Substitutions in a nanobody against UPF0301 protein F4039_03150

The target is UPF0301 protein F4039_03150 from a Gammaproteobacteria bacterium.

Target sequence: MLTELNLINQFLVALPVQVNTYFEDTVTFLVHHGDEGSMGFVINRPTPVRIDDVLIQAELTPNTESDAVILEGGPVSRTSPTIIHTDDFNTEGTFEIANDLSCTSELRDGDIMHFLRALAEGKGPTHYLFFLGYAGWAPQQLEDELETNSWITCPADLQILFNEPYESRFQQIVSDIGIDFDRMGPTSGSA

Starting nanobody: QVQLVESGGGLVQPGGSLRLSCAASGFLSLLSLMIWVRQAPGKGPEWIAYIHGSGSIYRDDSTKGRFTISRDNAKNTLYLQMTSLKPEDTALYYCARLGSGGDELDYRGPGTQVTVSS

Computed backbone of the complex, before any changes:
Amino acid sequence: MLTELNLINQFLVALPVQVNTYFEDTVTFLVHHGDEGSMGFVINRPTPVRIDDVLIQAELTPNTESDAVILEGGPVSRTSPTIIHTDDFNTEGTFEIANDLSCTSELRDGDIMHFLRALAEGKGPTHYLFFLGYAGWAPQQLEDELETNSWITCPADLQILFNEPYESRFQQIVSDIGIDFDRMGPTSGSA
Amino acid sequence: QVQLVESGGGLVQPGGSLRLSCAASGFLSLLSLMIWVRQAPGKGPEWIAYIHGSGSIYRDDSTKGRFTISRDNAKNTLYLQMTSLKPEDTALYYCARLGSGGDELDYRGPGTQVTVSS
């Protein structure tokens, strides 16, 4: 059976049924969706590890004045880095997600050290997000979860992806799609 | 070239304290999961505590809160602070890195001996 829904380059917004799960209050950006399952990255869970700290540990000198941090991308493979970035950077293993948006992941033989060296030399992508770990769905699993209202999907917005503060991404997306979670009250108590 | 070098072991009286260090080099430990493991004579390895590059800490409850893992990112060094030491804490202590598969150690240091005796 062929899948007619294309969820690549979509945001998954956790609905209230996700309360008390790993995905409570998360926004997940999908980069793969097919017969083998789906893959995405949580974009609103920053860690205290600055990318400049990683560069220093790699014996590189930071060349940007960025406050970028490592993001916790999901519960799977929590030591595996993935970078979602603009198309003005390319290295071994980089693949296109959408127009102007690419992914370089250690999970697909992406050259993460080349990315770090490029950052230090001022030759990195204009915008990027650096993740450790990912969120994964088995075949049909995400489709079933959508049918049970675990998520709302919407097209990814590059301004939110790269420029919105991490903590406000969830509410900004909810506002943009016109759902007023504030009016829903407790998820189970509005009988 | 990956290197993990432990130090700080030695002979200590029961009830005493020690701080073990693990100097890491040759890899990006901030992206890794690092672990303290001990092995007493005649026993299998026991995973004590581990710390993710993000700062998240996970502990096996076998030490009952007497041991604390920490790290110094600027020095690329992992620590194990041990307090209220008991003779049964006598073991070879080593640090290790969790492999990319998530459930095996892919590199370990030579270890530092801790002996708790009157």
């Amino acid at each position: 059976m062929l899948t007619e829904l294309n969820l690549i380059n979509q945001f998954l917004v956790a609905l209230p049924v996700q309360v008390n799960t790993y995905f409570e209050d998360t926004v997940t950006f999908l980069v793969h969706h097919g017969d083998e399952g789906s893959m995405g990255f949580v974009i609103n869970r920053p860690t205290p590890v600055r990318i400049d700290d990683v560069l220093i540990q790699a014996e590189l000198t930071p060349n940007t004045e960025s406050d970028a941090v490592i993001l916790e991308g999901g519960p799977v493979s929590r030591t595996s880095p993935t970078i979602i970035h603009t198309d003005d950077f390319n290295t071994e293993g980089t693949f296109e997600i959408a127009n102007d948006l690419s992914c370089t992941s250690e999970l697909r033989d992406g050259d993460i050290m080349h990315f770090l060296r490029a950052l230090a030399e001022g030759k990195g992508p204009t915008h990027y997000l650096f993740f450790l770990g990912y969120a994964g769905w088995a075949p049909q699993q995400l489709e079933d979860e959508l049918e049970t209202n675990s998520w709302i999907t919407c097209p990814a917005d590059l301004q939110i992806l790269f420029n919105e503060p991490y903590e406000s991404r969830f509410q900004q997306i909810v506002s943009d799609i016109g759902i007023d979670f504030d009016r829903m009250g407790p998820t189970s108590g509005s009988a | 070239q990956v290197q993990l070098v432990e130090s700080g072991g030695g002979l200590v009286q029961p009830g005493g304290s020690l701080r073990l260090s693990c100097a890491a080099s040759g890899f990006l430990s901030l992206l890794s999961l690092m672990i303290w493991v001990r092995q007493a004579p005649g026993k299998g390895p026991e995973w004590i505590a581990y710390i993710h590059g993000s700062g998240s800490i996970y502990r096996d409850d076998s030490t009952k809160g007497r041991f604390t893992i920490s790290r110094d990112n600027a020095k690329n060094t992992l620590y194990l602070q041990m307090t209220s030491l008991k003779p049964e804490d006598t073991a070879l202590y080593y640090c290790a890195r969790l492999g990319s598969g998530g459930d095996e150690l892919d590199y370990r240091g030579p270890g530092t001996q801790v002996t708790v005796s009157s």

Every structure and binding outcome here is inferred by computation, and none has been measured.

Round 1. The parent, meaning the best design so far, is the starting nanobody. In its CDR1 loop, L30 rests against target V49, D53, V54 and Q57, and L31 against target V54, F130 and L132. Would swapping in L30H and L31G be an upgrade for binding?

Result: No, a predicted downgrade, and the parent stays. The variant cannot be placed reliably on the target. Losing both leucines probably uncovers a largely hydrophobic patch, though the two effects cannot be separated.

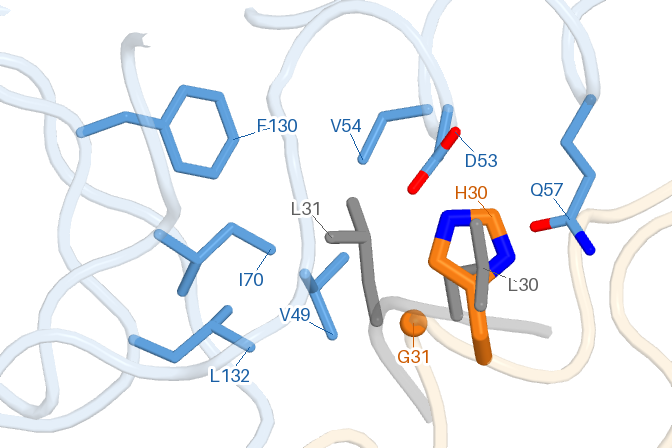
L30H and L31G overlaid on the parent's pose near target V49, V54, Q57, F130 and L132, with old side chains gray, new ones orange and target residues blue. The close-ups each come from a single predicted structure, whose polar contacts are dashed; some don't hold up in repeat predictions, and the text doesn't count them.

Round 2. Binder S29, in CDR1, hydrogen-bonds to target Q57, partly through backbone atoms. What consequence do you predict for target engagement from S29F?

Result: Probably stronger engagement, so S29F is carried forward. F29 keeps only the backbone bond to Q57. Elsewhere, binder N73 gains a backbone hydrogen bond to Q57 and binder H52 settles against target R78, while binder L31 loses target F130. The ring itself shows no packing with the target, so it may help by shaping CDR1.

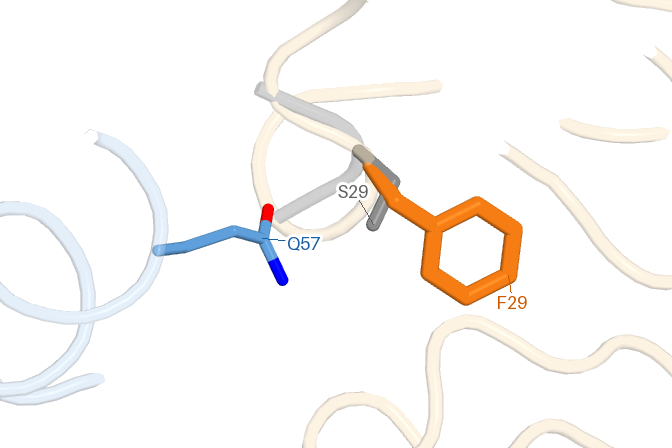
S29F beside target Q57.

Round 3. Binder L31 lies against target L132, and G99 in CDR3 grazes target T79. What's the verdict on L31D with G99S?

Result: Unfavourable, with much weaker predicted binding, and both are dropped. No dependable binding arrangement emerges. Burying an aspartate's charge against a hydrophobic surface is a plausible cause, although G99S may contribute.

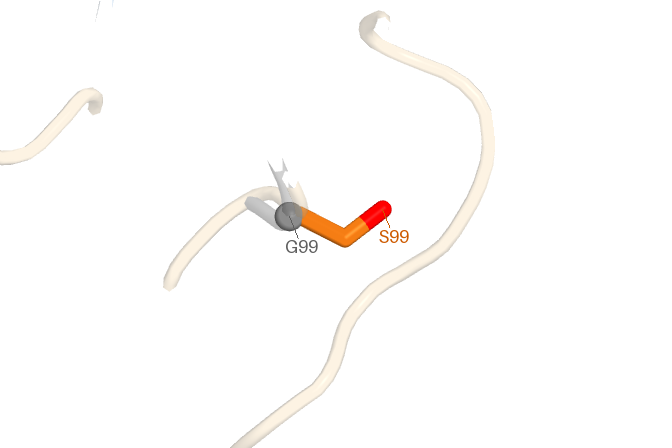
G99S overlaid on the parent's pose, with no target residue near enough to draw.

Round 4. Binder S32, in CDR1, makes only glancing contact with target T79. Evaluate S32R: better binder, worse binder, or equivalent?

Result: A far worse binder by prediction, so serine stays. The modelled complex is too uncertain to assign contacts. A long, charged arginine may simply not fit where the small serine sits.

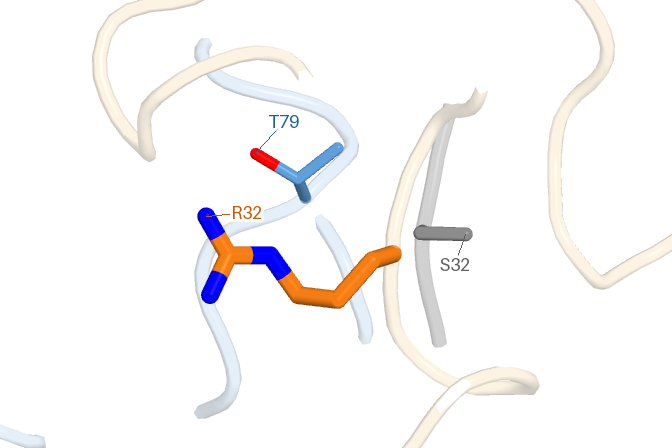
S32R beside target T79.

Round 5. Binder L28 leans on Q57 and A58 in a target helix. H52, in CDR2, lies against target R78 and hydrogen-bonds to its backbone. If the parent acquires L28N and H52D, which direction would binding move?

Result: Steeply downward, most likely, and neither is kept. The variant finds no convincing position on the target. Asparagine may cover the helix poorly, and aspartate cannot donate a hydrogen bond as histidine can, so either could be responsible.

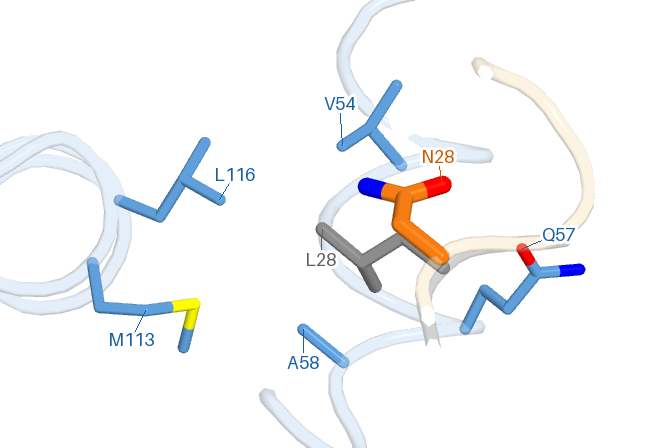
L28N overlaid on the parent's pose near target V54, Q57, A58, M113 and L116.

Round 6. Binder S100, in CDR3, skims the target loop from S77 to S80. How would you describe the impact of S100I on binding?

Result: Negative, most likely, and the parent is retained. The new contacts cannot be read with confidence. That target loop is polar, and it probably accommodates a small hydroxyl more readily than a branched hydrocarbon.

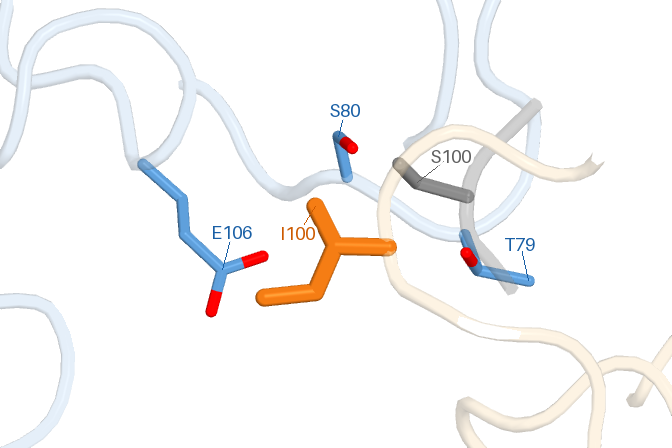
S100I near target T79, S80 and E106.

Round 7. Binder S54, in CDR2, sits against target T47. Suppose someone swaps in S54L. Would that be an upgrade for binding?

Result: No, a large predicted downgrade, so S54 remains. No trustworthy pose is available to explain it. Leucine may be too bulky or too nonpolar for this site.

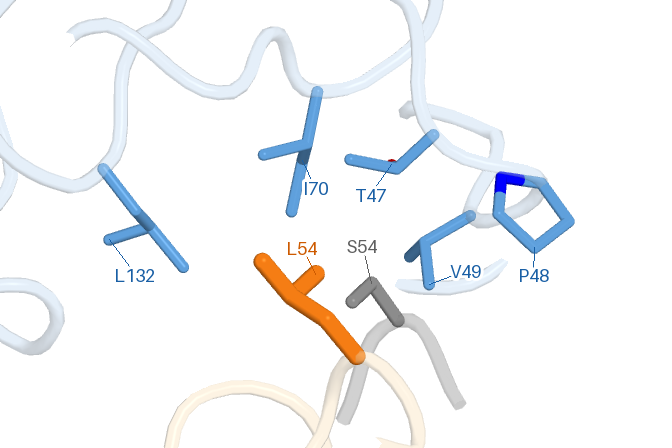
S54L near target T47, P48, V49, I70 and L132.

Round 8. The same binder serine, still against target T47, now becomes aspartate. What consequence do you expect S54D to have for target engagement?

Result: Probably no real change in engagement, and the parent stands. D54 keeps the T47 contact and forms a salt bridge with target R78, but it also approaches the negatively charged target E72. Attraction and repulsion may roughly cancel.

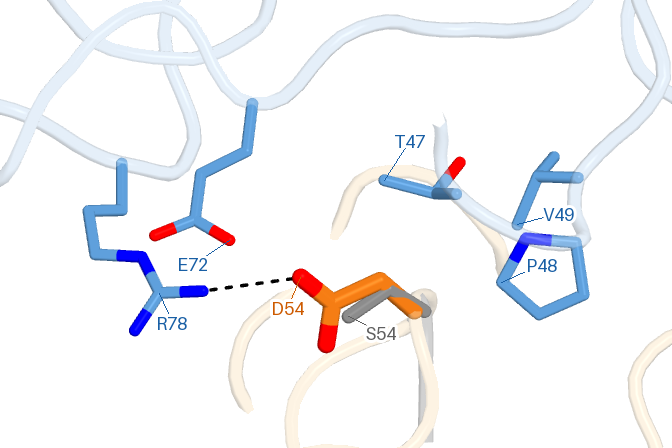
S54D near target T47, E72 and R78.

Round 9. Binder L30 contacts target V49, D53, V54 and Q57, with a backbone hydrogen bond to Q57. What's the verdict on L30I?

Result: Favourable: predicted binding improves, and L30I joins S29F in the parent. I30 keeps the same partners, while its neighbour L31 gains packing against target V54. Isoleucine branches closer to the backbone than leucine, which may hold the loop so that both side chains meet the target helix.

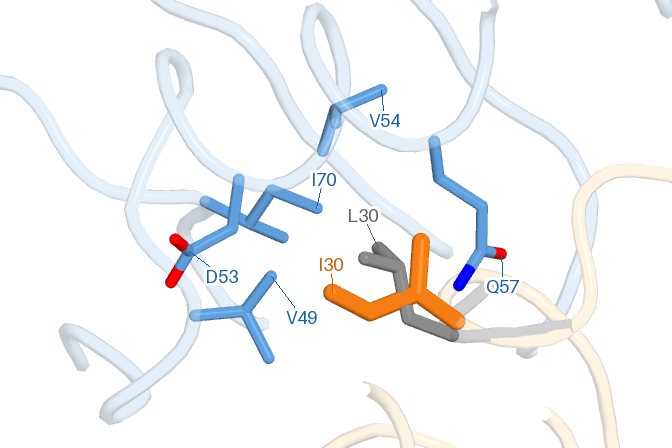
L30I among target V49, D53, V54, Q57 and I70.

Round 10. Binder F29 meets the target only through a backbone hydrogen bond to Q57. Evaluate F29L: better binder, worse binder, or equivalent?

Result: A much worse binder, as modelled, so F29 stays. The complex is no longer well defined, and direct contacts do not explain the loss. Since both serine and leucine trail phenylalanine here, the ring may support the shape of CDR1.

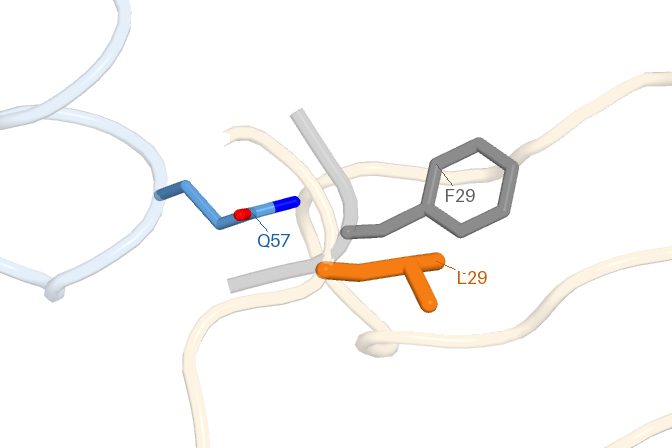
F29L beside target Q57.

Round 11. In CDR3, binder G99 brushes target T79, and G101 has no consistent partner on the target. If the parent acquires G99D and G101D, which way would binding move?

Result: Upward, most likely, and both are carried forward. D99 still only brushes T79, but D101 hydrogen-bonds to the side chain and backbone of target S77. Binder S100 also gains a main-chain hydrogen bond with the backbone of target R78. These bonds plausibly fasten CDR3 to the polar loop, and replacing glycines may stiffen it, but neither substitution can be credited alone.

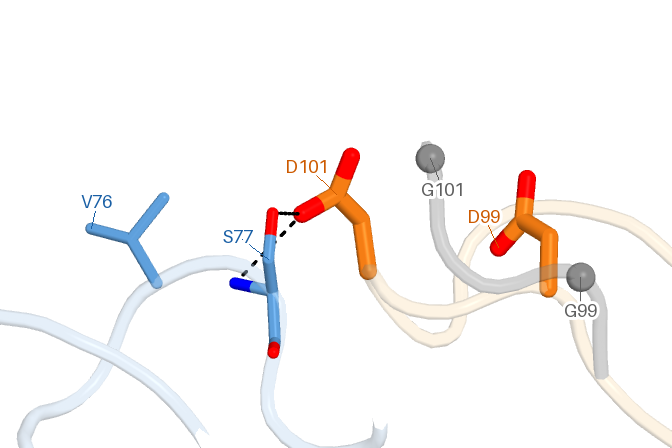
G99D and G101D near target V76 and S77, with the previous binder overlaid on the new pose.

Round 12. Binder L28 rests on target Q57 and A58, while L33, also in CDR1, just reaches target T79. How would you describe the impact of L28K with L33F on binding?

Result: Strongly negative, most likely, and both are discarded. F33 presses against T79, but K28 loses A58 and barely reaches Q57, and binder L31 loses target V54. Poorer coverage of the helix may outweigh the added contact, with either substitution potentially disturbing CDR1.

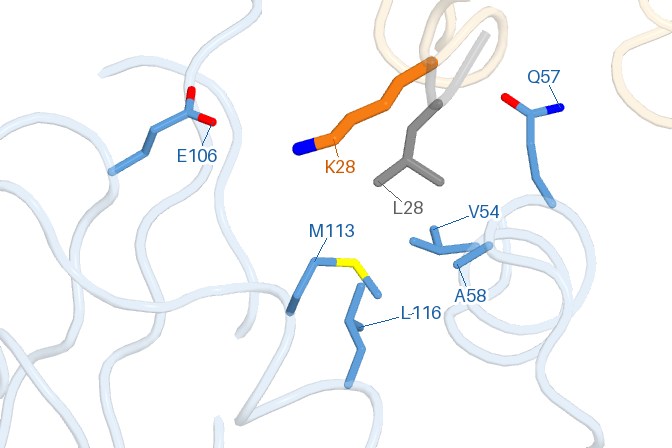
L28K near target V54, Q57, A58, E106, M113 and L116.

Round 13. Binder I30 nestles among target V49, D53, V54 and Q57. Suppose someone swaps in I30F. Would that be an upgrade for binding?

Result: No, a major predicted downgrade, and I30 is retained. The variant has no reliable placement. Phenylalanine is also hydrophobic, so the likely problem is shape: its broad, rigid ring may not fit against the helix.

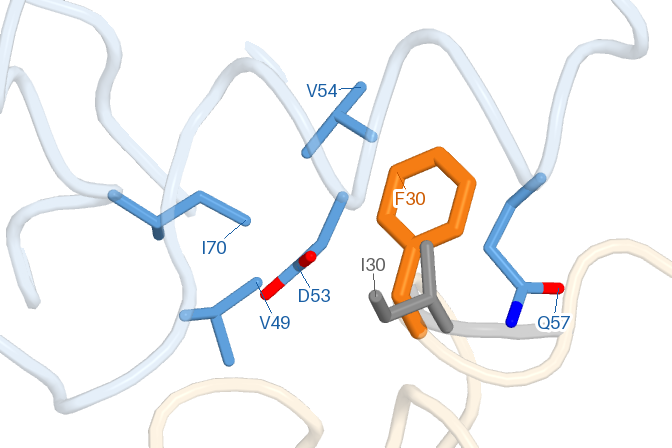
I30F among target V49, D53, V54, Q57 and I70.

Round 14. Binder L31 contacts target V54 and L132, and Y58 in CDR2 hydrogen-bonds to target R78. What do you predict L31Y with Y58L does to target engagement?

Result: Probably far weaker engagement, so the parent is unchanged. Y31 keeps both contacts and adds target P81, while L58 makes no lasting contact. The missing bond to R78 could explain the decline, as could a bulky, hydroxyl-bearing ring in a hydrophobic site.

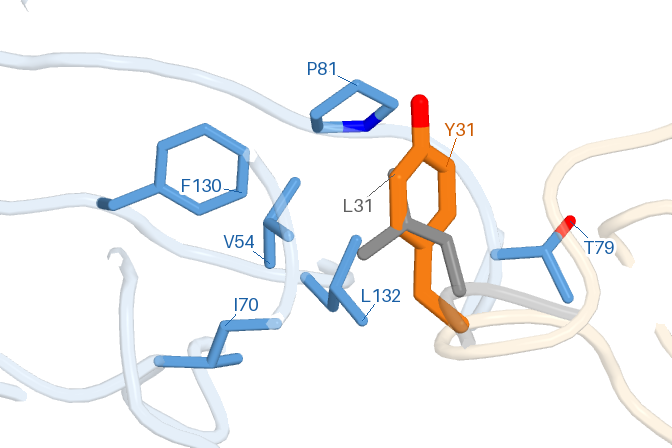
L31Y near target V54, P81, F130 and L132.

Round 15. Binder I30 lies against target V49, D53, V54 and Q57, and binder D99 lightly touches target T79. What's the verdict on I30F with D99Y?

Result: Unfavourable, with far weaker computed binding and no credible pose, so neither is adopted. I30F alone already causes a large predicted loss. D99Y does not rescue it, and its own effect remains unknown.

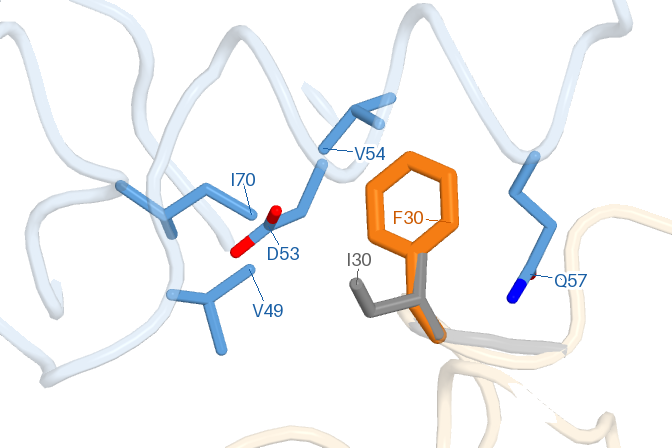
I30F overlaid on the parent's pose near target V49, D53, V54, Q57 and I70.

Round 16. Binder L28 contacts target Q57 and A58, and binder S54 contacts target T47. Evaluate L28I with S54R: better binder, worse binder, or equivalent?

Result: A far worse binder is expected, and the parent stays. R54 keeps T47 and adds packing and a salt bridge with target E72. However, I28 retains only A58, and binder I30 loses target D53. A looser fit on the helix or arginine's bulk could be at fault, and the salt bridge does not compensate.

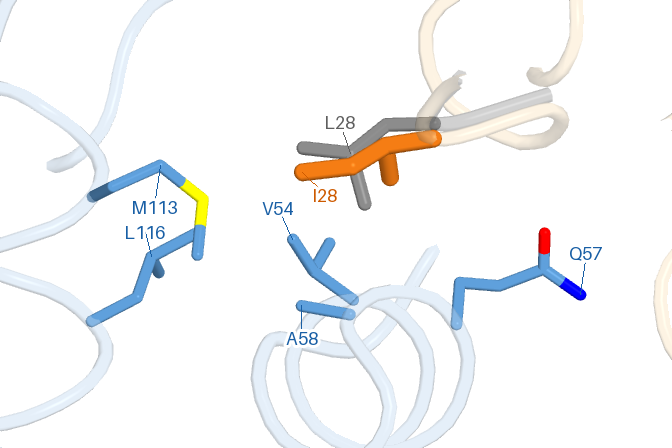
L28I near target V54, Q57, A58, M113 and L116.

Round 17. Binder I30 touches target V49, D53, V54 and Q57 and has a backbone hydrogen bond to Q57. If the parent acquires I30L, which direction would binding move?

Result: Downward, most likely, so isoleucine is kept. L30 has the same partners, but binder L31 loses target V54. This mirrors round 9 and supports the inference that isoleucine helps position its neighbour.

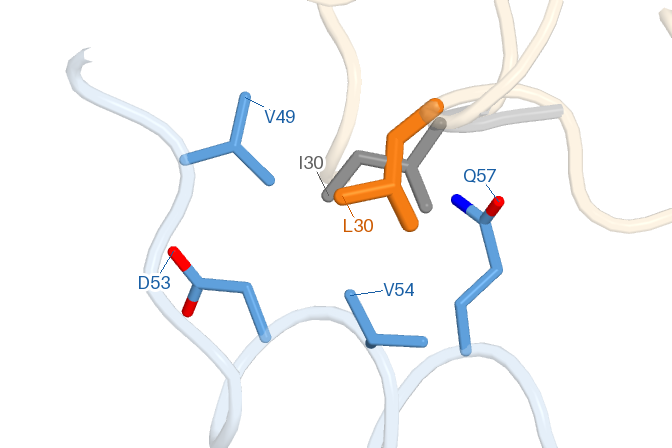
I30L among target V49, D53, V54 and Q57.

Round 18. Binder I30 again starts against target V49, D53, V54 and Q57, while binder S32 grazes target T79. How would you describe the impact of I30L with S32N on binding?

Result: Negative, most likely, and neither is carried forward. Both positions keep their contacts, and binder L33 gains packing against T79, but binder L31 again loses V54. The outcome resembles that of I30L alone, so S32N shows no clear effect of its own.

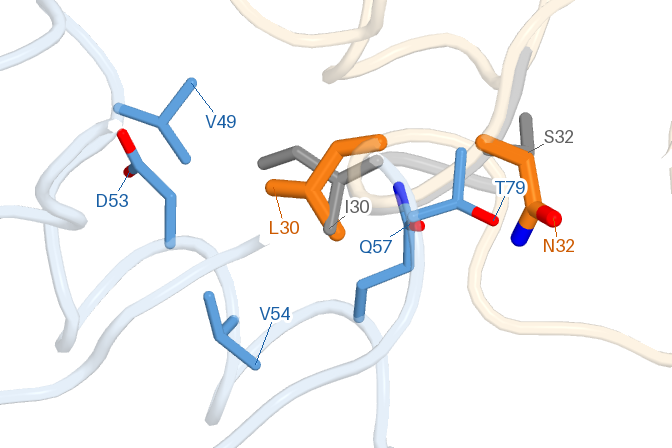
I30L and S32N near target V49, D53, V54, Q57 and T79.

The best design overall carries S29F, L30I, G99D and G101D. It is predicted to bind far better than the starting nanobody, and its interface is modelled with confidence.

Final nanobody: QVQLVESGGGLVQPGGSLRLSCAASGFLFILSLMIWVRQAPGKGPEWIAYIHGSGSIYRDDSTKGRFTISRDNAKNTLYLQMTSLKPEDTALYYCARLDSDGDELDYRGPGTQVTVSS

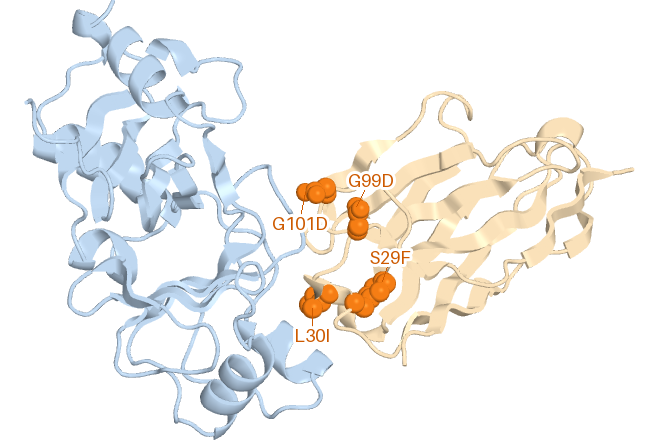
The whole final complex, with the target pale blue, the binder pale orange and the side chains changed by S29F, L30I, G99D and G101D as orange spheres.

The predictions favour a binder whose CDR1 lays aliphatic side chains on and around the target helix: L28 against target Q57 and A58, I30 against target V49, D53, V54 and Q57, and L31 against target V54 and L132. Shape matters at position 30, where isoleucine outranks leucine and phenylalanine falls far behind. Position 29 prefers phenylalanine, probably for loop support, and framework N73 and N76 add hydrogen bonds to target Q57.

At the target's polar loop, the predictions favour hydrogen-bonding partners: binder H52, Y58 and the S100 backbone for target R78, and binder D101, introduced together with D99, for target S77. Serine suits binder positions 32, 54 and 100, with aspartate tolerated at 54.

The predictions argue against arginine at 32, leucine at 29 or 54, and isoleucine at 100. Replacing L28, L31, H52 or Y58 also looks risky, although each is changed only alongside another substitution. An added salt bridge or packing contact does not ensure better predicted binding, especially when existing contacts are lost.